Scientist: One glutamine on a helix of the target, the Prevent-host-death protein from Planctomycetota, hydrogen-bonds to both chains of our antibody Fv.

The target is: MDITLSPEQQQVLDQSAGHLIHVTDPRTSASYLLIPEEQYENIREAIEEERVQKAIHATGMKNAAARS

The starting Fv is: VH: EVQLVESGGGLVQPGGSLRLSCAASGFFFYFNTMHWVRQAPGKGLEWVASIHPRTGDIYYADSVKGRFTISADTSKNTAYLQMNSLRAEDTAVYYCARQLRGLSLAYWGQGTLVTVSS VL: DIQMTQSPSSLSASVGDRVTITCRASQSIDDILAWYQQKPGKAPKLLIYSADNLESGVPSRFSGSRSGTDFTLTISSLQPEDFATYYCQQSFDSPYTFGQGTKVEIK

Predicted starting complex, target first:
């Protein structure tokens, strides 16, 4: 299922210059991110860094709790 | 191409304030933890602070807690370091860095010099 | 806080020498340790991440290893461009502390 960008939305995309594009549904205030599919691997690495860092913090909290 | 450009360094008297900026390009700033690291003249590296723009997670070195504030403006792809109550021992080149590669500081700016002197 | 004890503080070596620099963590940091190279007037450069992974573009004469909380950077055959200061850093828990540095000088 696809959405096609309007000319106005295409202009925003062209002007983004590497900034992240946020999309809001005014009916629900839900927020979405518009990301070029070709950039998936670049974003995936950064998201994995966040996951790893959270996992380390959670492991530290478990070990501290187990000792008490 | 990843670029980090620090600015806002200069000469300031003890007790004064400065705000450093780190303008980022070539990657999605929103997803990347950013760090400040400083190096006093002729000395080693000292980690100062970090922020994750998306989650808002912030950490400080004990030496700067209560005096320095790290922040991020995702609309400008810029991290900031507000430095208050500056002391002579805060004199250093301040680098910003992007975390990647197993939580390492994979990308560094050129640094900006802060001199705290009467 | 996790202390990173780096040794030696400085060393003198000749081109072609094998150089070994060590860091010891005061507590477990898993393999979450990086090595950086810094030349005078320049920003640090990442060499090794996750204890033993070589960063892209870094010559294969650089290597890292881990034994428990002891970490080692090795330069198998020192080159003229390797005379610099080297730092380790743990990123396991904040504050993300650096070692004191090792200055590698020409003998």
């Amino acid at each position: 299922m696809d959405i096609t960008l309007s000319p106005e939305q295409q202009q925003v995309l062209d002007q983004s210059a590497g900034h992240l594009i946020h999309v809001t549904d005014p009916r629900t205030s839900a927020s979405y991110l518009l990301i070029p599919e070709e950039q998936y691997e670049n974003i995936r690495e950064a998201i994995e860094e966040e996951r790893v860092q959270k996992a380390i913090h959670a492991t530290g909290m478990k070990n501290a709790a187990a000792r008490s | 191409e990843v670029q980090l450009v620090e600015s806002g360094g200069g000469l300031v008297q003890p007790g004064g304030s400065l705000r450093l900026s780190c303008a980022a390009s070539g990657f999605f700033f929103y997803f990347n933890t950013m760090h400040w690291v400083r190096q006093a003249p002729g000395k080693g590296l000292e980690w100062v602070a970090s922020i994750h723009p998306r989650t808002g997670d912030i950490y400080y070195a004990d030496s700067v807690k209560g005096r320095f504030t790290i922040s991020a403006d995702t609309s400008k792809n810029t991290a900031y370091l507000q430095m208050n109550s500056l002391r002579a021992e805060d004199t250093a080149v301040y680098y910003c860095a992007r975390q990647l590669r197993g939580l390492s500081l994979a990308y560094w700016g050129q640094g900006t010099l802060v001199t705290v002197s009467s | 806080d996790i202390q990173m004890t780096q040794s030696p503080s400085s060393l003198s070596a000749s081109v072609g020498d094998r150089v070994t620099i060590t860091c010891r963590a005061s507590q477990s940091i898993d393999d979450i340790l990086a090595w950086y190279q810094q030349k005078p007037g320049k920003a640090p450069k990442l060499l090794i991440y996750s204890a033993d992974n070589l960063e892209s573009g870094v010559p294969s004469r650089f290597s890292g290893s881990r034994s428990g909380t002891d970490f080692t950077l090795t330069i198998s055959s020192l080159q003229p461009e390797d005379f610099a200061t080297y730092y380790c850093q743990q990123s396991f828990d904040s504050p993300y502390t650096f070692g004191q540095g090792t200055k590698v000088e020409i003998k």

Colleague: That is target Gln53. HC and LC mark the antibody's heavy and light chains, each numbered sequentially. All structures and binding effects here are computed estimates, awaiting experimental confirmation.

Scientist: HC Phe28 rests against target Leu20, Gln39 and Ile43. Does phenylalanine 28 to tyrosine lose or gain affinity?

Colleague: Neither, by prediction, so the start remains our baseline. The ring keeps those neighbours and adds target Gly18, suggesting the hydroxyl is simply tolerated.

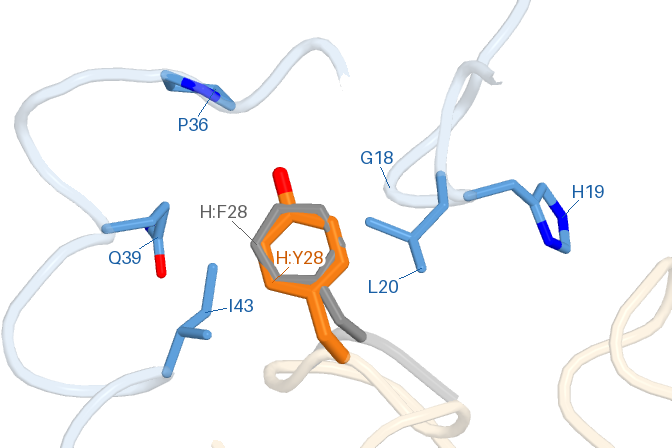
HC phenylalanine 28 to tyrosine, with the old side chain gray, the new orange, and target residues including Leu20, Gln39 and Ile43 blue. The close-ups each come from a single predicted structure, whose polar contacts are dashed; the text counts only contacts that most of the models share.

Scientist: Take HC arginine 54 to glutamine, glutamine 99 to arginine and leucine 103 to tyrosine, with LC tyrosine 96 to serine. The first old residue salt-bridges target Glu50; the others contact target Gln53. Upgrade or downgrade?

Colleague: A large predicted downgrade, with no reliable binding geometry. Losing a charge pair while disturbing three partners of target Gln53 may be too much.

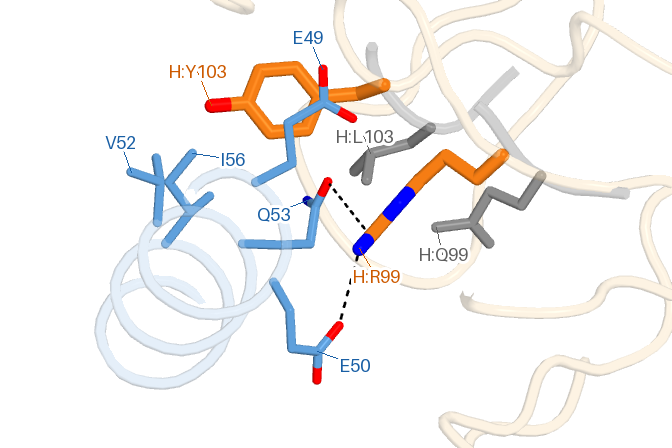
HC leucine 103 to tyrosine and glutamine 99 to arginine, near target Glu49 and Gln53.

Scientist: Would HC threonine 55 to glycine, glutamine 99 to tyrosine, and leucines 100 and 103 to asparagine mature affinity? The threonine grazes target Glu50; the others contact target Glu45, Glu49, Val52 and Gln53.

Colleague: No, predicted affinity stays flat. The antibody shifts, losing its salt bridge to target Glu45, while the tyrosine and both asparagines engage target Gln53. Gains and losses probably cancel.

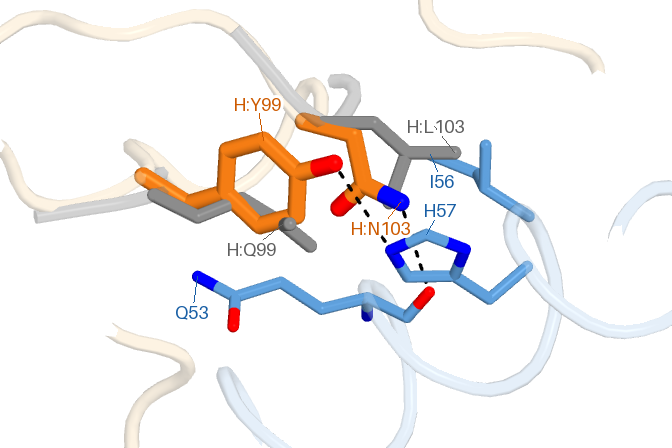
HC leucine 103 to asparagine and glutamine 99 to tyrosine near target Gln53 and Ile56, with the old binder overlaid on the new pose.

Scientist: Does affinity rise or fall with HC phenylalanine 27 to histidine, glutamine 99 to histidine, leucine 100 to arginine and leucine 103 to valine? The phenylalanine lacks stable contacts; the rest line the target helix from Glu45 to Gln53.

Colleague: Predicted affinity falls sharply, and no trustworthy complex emerges. The third HC binding loop may no longer fit the helix.

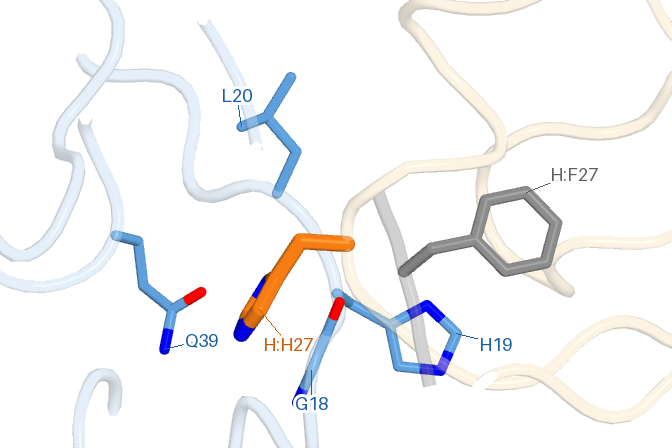
HC phenylalanine 27 to histidine, overlaid on the baseline pose near target His19 and Gln39.

Scientist: LC Ser91 has no regular target partner. Is serine 91 to glycine an upgrade or a downgrade?

Colleague: A sideways move in the predictions. Glycine finds no partner either, so presumably little changes.

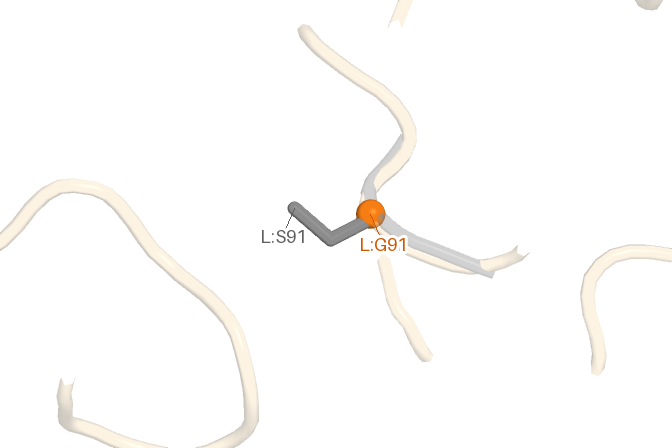
LC serine 91 to glycine, with no target residue close enough to draw.

Scientist: Consider HC phenylalanine 28 to tyrosine and threonine 55 to leucine, with LC isoleucine 32 to threonine and serine 94 to tyrosine. The HC pair start as before; the isoleucine touches target Ile56, the serine nothing consistently. Is this affinity-maturing?

Colleague: Yes, predicted affinity matures, making this the baseline. HC Leu55 lies against target Glu50, LC Tyr94 reaches target His57, and LC Thr32 retains target Ile56. HC Tyr28 adds target His19 and Pro36. Broader packing probably helps, though no substitution can be singled out.

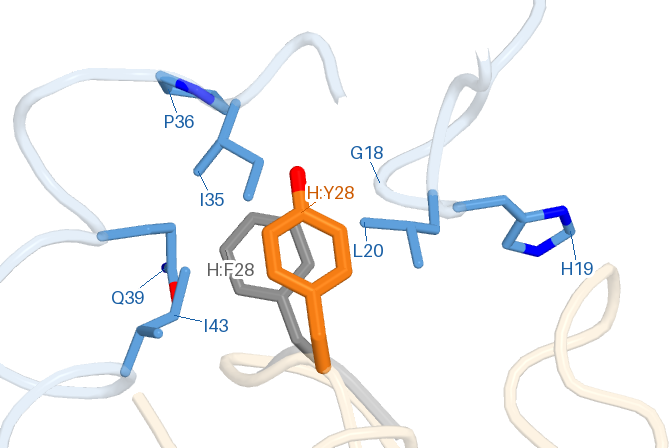
HC phenylalanine 28 to tyrosine, near target His19, Leu20 and Pro36.

Scientist: What about HC threonine 33 to tyrosine, arginine 98 to tyrosine, glutamine 99 to asparagine and leucine 100 to histidine? The threonine and glutamine hydrogen-bond to target Gln53, the arginine skims target Asn42, and the leucine covers target Glu45 and Glu49. Gain or loss?

Colleague: A large predicted loss, with no dependable placement. Added bulk and a shorter amide could disrupt the hydrogen bonds around target Gln53.

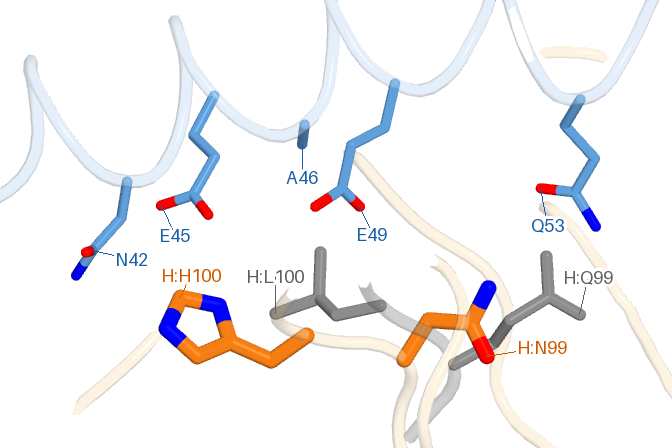
HC leucine 100 to histidine and glutamine 99 to asparagine, near target Glu45, Glu49 and Gln53.

Scientist: Try HC asparagine 32 to phenylalanine, leucine 55 to lysine, tyrosine 59 to isoleucine and leucine 103 to tyrosine. The asparagine brushes target Ala46, HC Tyr59 is unengaged, and the leucines contact the target between Glu49 and Ile56. Upgrade or downgrade?

Colleague: A predicted downgrade, despite new packing by HC Phe32 and a salt bridge from HC Lys55 to target Glu50. The lysine also nears positively charged target Lys54. HC Thr33 and Gln99 each lose a hydrogen bond, perhaps because the new rings unsettle the fit.

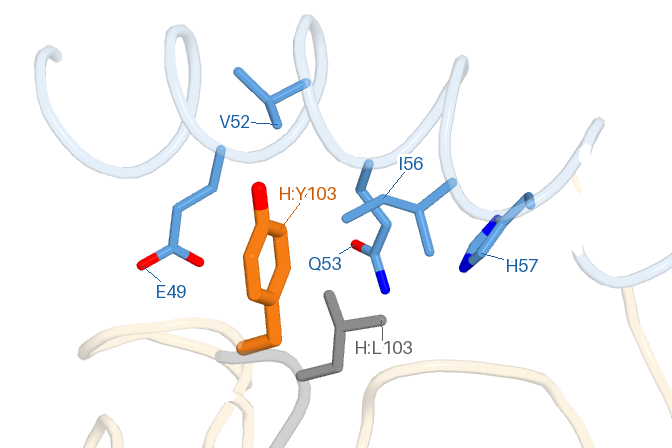
HC leucine 103 to tyrosine, near target Val52, Gln53 and Ile56.

Scientist: HC Phe29 makes no lasting target contact. Would phenylalanine 29 to isoleucine mature affinity?

Colleague: Yes, computed affinity improves, and the baseline takes it up. Isoleucine makes no lasting contact either, so the contacts don't explain the gain.

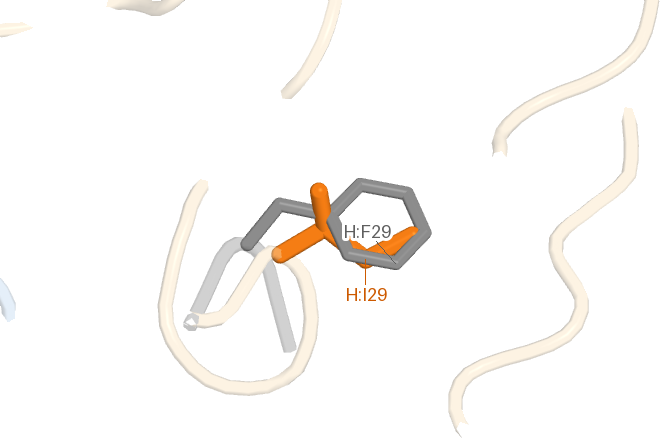
HC phenylalanine 29 to isoleucine, with no target residue close enough to draw.

Scientist: HC Tyr28 touches target His19, Leu20, Ile35, Gln39 and Ile43. Does tyrosine 28 to histidine lose or gain affinity?

Colleague: It is predicted to lose affinity. Of those target partners, only His19 and Leu20 remain. A smaller, more polar ring probably covers this largely hydrophobic patch poorly.

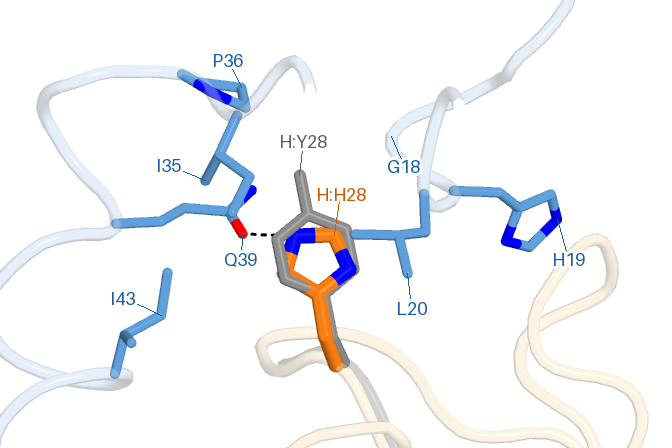
HC tyrosine 28 to histidine, near target Leu20, Ile35 and Ile43.

Scientist: The backbone of HC Gly26 hydrogen-bonds to target Asn42. Is glycine 26 to threonine an upgrade or a downgrade?

Colleague: Neither, as modelled, so the baseline stands. A further backbone bond, to target Gln39, apparently adds little.

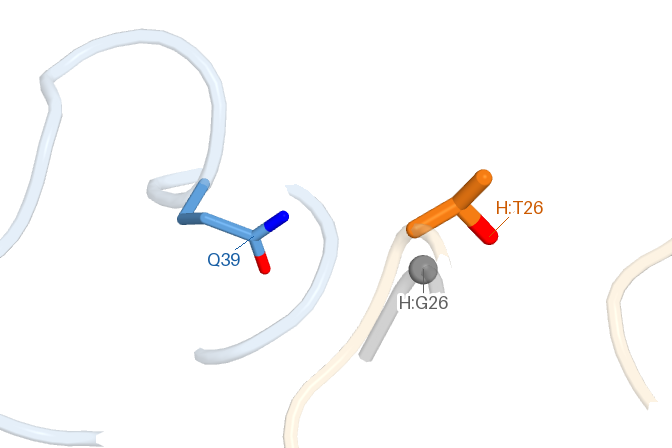
HC glycine 26 to threonine, beside target Gln39.

Scientist: Take HC phenylalanine 31 to leucine and leucine 103 to proline, with LC aspartate 93 to glutamate and tyrosine 96 to leucine. Their respective target contacts are Ile35 and Ile43, the helix from Glu49 to His57, Gly60, and His57. Does affinity mature?

Colleague: No, predicted affinity erodes severely, although LC Glu93 salt-bridges target Arg67. HC Leu31 loses target Ile35, and LC Leu96 loses target His57. Proline lacks an amide hydrogen, which probably explains its lost backbone bond to target Glu49. Any of these could contribute.

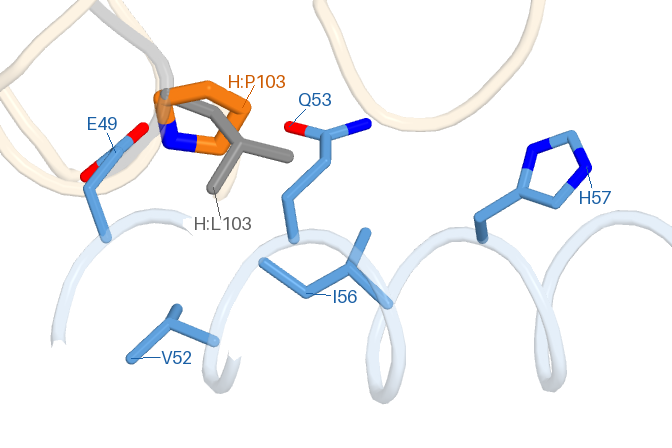
HC leucine 103 to proline, near target Glu49, Val52 and Gln53.

Scientist: Now HC glycine 26 to threonine, leucine 55 to lysine and glycine 102 to methionine, with LC aspartate 93 to leucine. They contact target Asn42, Glu50, Glu49 and Gly60, respectively. Loss or gain?

Colleague: A predicted gain, and all four enter the baseline. HC Met102 keeps the backbone bond and adds target Val52; LC Leu93 adds target Met61. HC Thr26 again bonds to target Gln39, and HC Lys55 leans on target Glu50. Burying more nonpolar surface plausibly helps, but the credit belongs to the set.

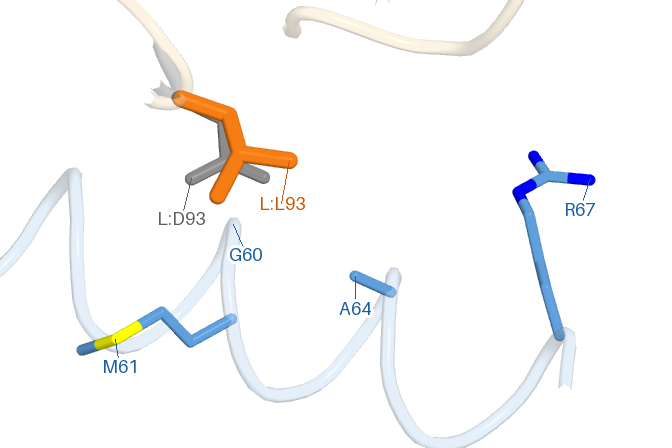
LC aspartate 93 to leucine, near target Gly60 and Met61.

Scientist: Consider HC threonine 26 to glutamate, tyrosine 28 to tryptophan and tyrosine 30 to leucine, with LC serine 28 to glycine. The threonine bonds to target Gln39 and Asn42, the tyrosines cover the patch around target Leu20, and the serine grazes target Arg67. Upgrade or downgrade?

Colleague: A computed downgrade. HC Glu26 keeps the backbone bonds and HC Trp28 packs broadly, but HC Leu30 loses target Leu33 and scarcely reaches target Leu20. That thinner coverage may be the cost.

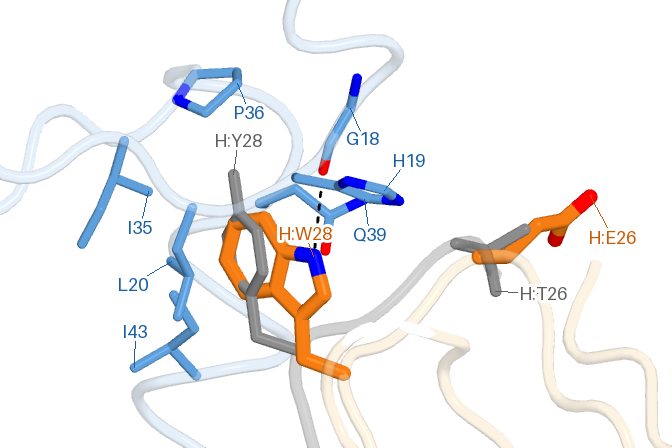
HC tyrosine 28 to tryptophan and threonine 26 to glutamate, near target Gly18, Leu20 and Gln39.

Scientist: Would HC tyrosine 28 to arginine, tyrosine 30 to tryptophan, leucine 103 to valine and serine 104 to threonine mature affinity? The tyrosines cover that same patch, the leucine lies along the helix, and the serine brushes target Glu49.

Colleague: No, expected affinity erodes greatly, leaving no credible bound arrangement. Charge on a hydrophobic patch and shorter reach toward the helix are possible causes.

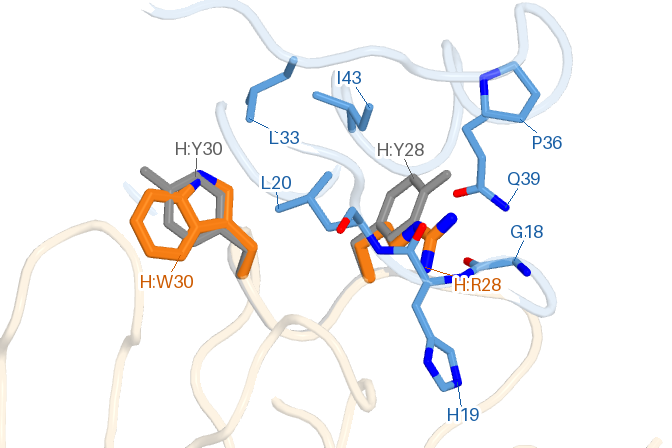
HC tyrosine 28 to arginine and tyrosine 30 to tryptophan, overlaid on the baseline pose near target Leu20 and Leu33.

Scientist: Try HC phenylalanine 27 to isoleucine and phenylalanine 31 to leucine, with LC serine 91 to arginine and tyrosine 96 to tryptophan. On the target, the first skims Gln39 and Asn42, the second touches Ile35 and Ile43, and the LC pair hydrogen-bond to His57. Gain or loss?

Colleague: A steep predicted loss. Both bonds to target His57 vanish, and HC Leu31 trades target Ile35 for Leu20. The bulkier LC residues may not fit beside the helix.

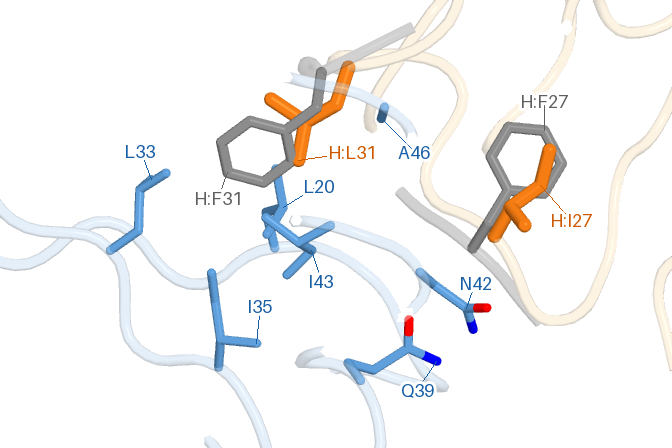
HC phenylalanine 31 to leucine and phenylalanine 27 to isoleucine, near target Leu20, Ile35 and Ile43.

Scientist: Take HC threonine 26 to asparagine, tyrosine 28 to phenylalanine, histidine 52 to tyrosine and serine 104 to asparagine. The first two contact target Gln39 and its surroundings; the others graze target Glu50 and Glu49. Upgrade or downgrade?

Colleague: A large predicted downgrade. HC Tyr52 bonds to target Glu50, but HC Asn26 disengages and HC Thr33 loses its bond to target Gln53. Since phenylalanine and tyrosine were comparable at HC 28, the other substitutions seem likelier causes.

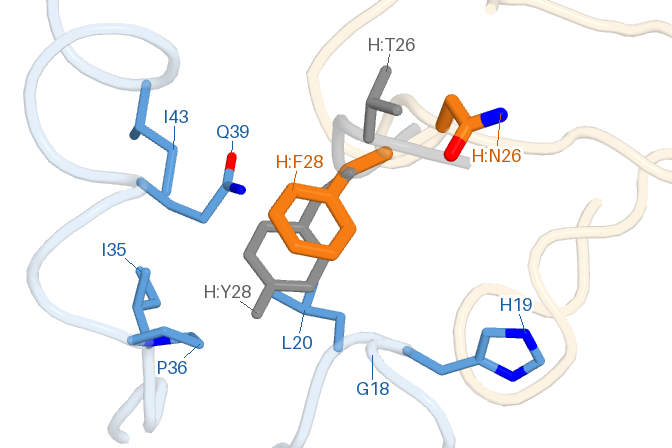
HC tyrosine 28 to phenylalanine and threonine 26 to asparagine, near target Leu20, Gln39 and Ile43.

Scientist: Which design comes out best overall?

Colleague: This one: VH: EVQLVESGGGLVQPGGSLRLSCAASTFYIYFNTMHWVRQAPGKGLEWVASIHPRKGDIYYADSVKGRFTISADTSKNTAYLQMNSLRAEDTAVYYCARQLRMLSLAYWGQGTLVTVSS VL: DIQMTQSPSSLSASVGDRVTITCRASQSIDDTLAWYQQKPGKAPKLLIYSADNLESGVPSRFSGSRSGTDFTLTISSLQPEDFATYYCQQSFLYPYTFGQGTKVEIK

It carries HC Thr26, Tyr28, Ile29, Lys55 and Met102, with LC Thr32, Leu93 and Tyr94. Its predicted binding is far better than the start's, with moderate confidence in the interface.

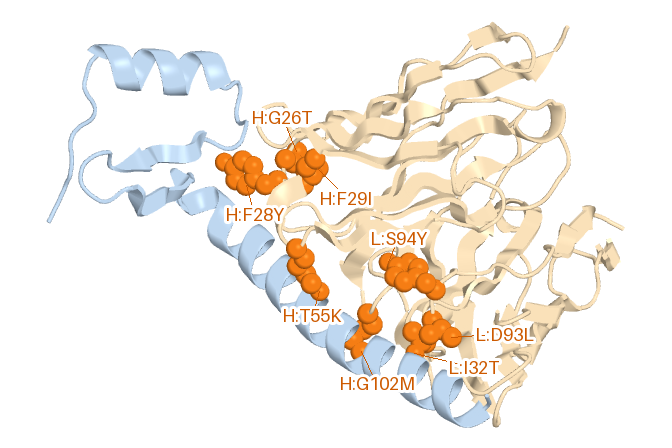
The final complex, with the target pale blue, the binder pale orange, and side chains that differ from the start as orange spheres.

Scientist: So what does this target want from a binder?

Colleague: The predictions favor aromatic rings at HC 28, 30 and 31, covering target Leu20, Leu33, Ile35 and Ile43. Along the helix, they favor compact polar HC Thr33 and Gln99 at target Gln53, backbone bonds from HC 102 and 103 to target Glu49, and HC Arg54 and Arg101 opposite target Glu50 and Glu45. Nonpolar side chains suit HC 100, 102 and 103 and LC 92 and 93, while tyrosines at LC 94 and 96 suit target His57.

They disfavor histidine at HC 28. More tentatively, because the substitutions come in groups, they disfavor leucine at HC 30 or 31, proline, valine or tyrosine at HC 103, and replacing LC Tyr96. A new salt bridge is no guarantee of better predicted binding when existing packing and hydrogen bonds are lost.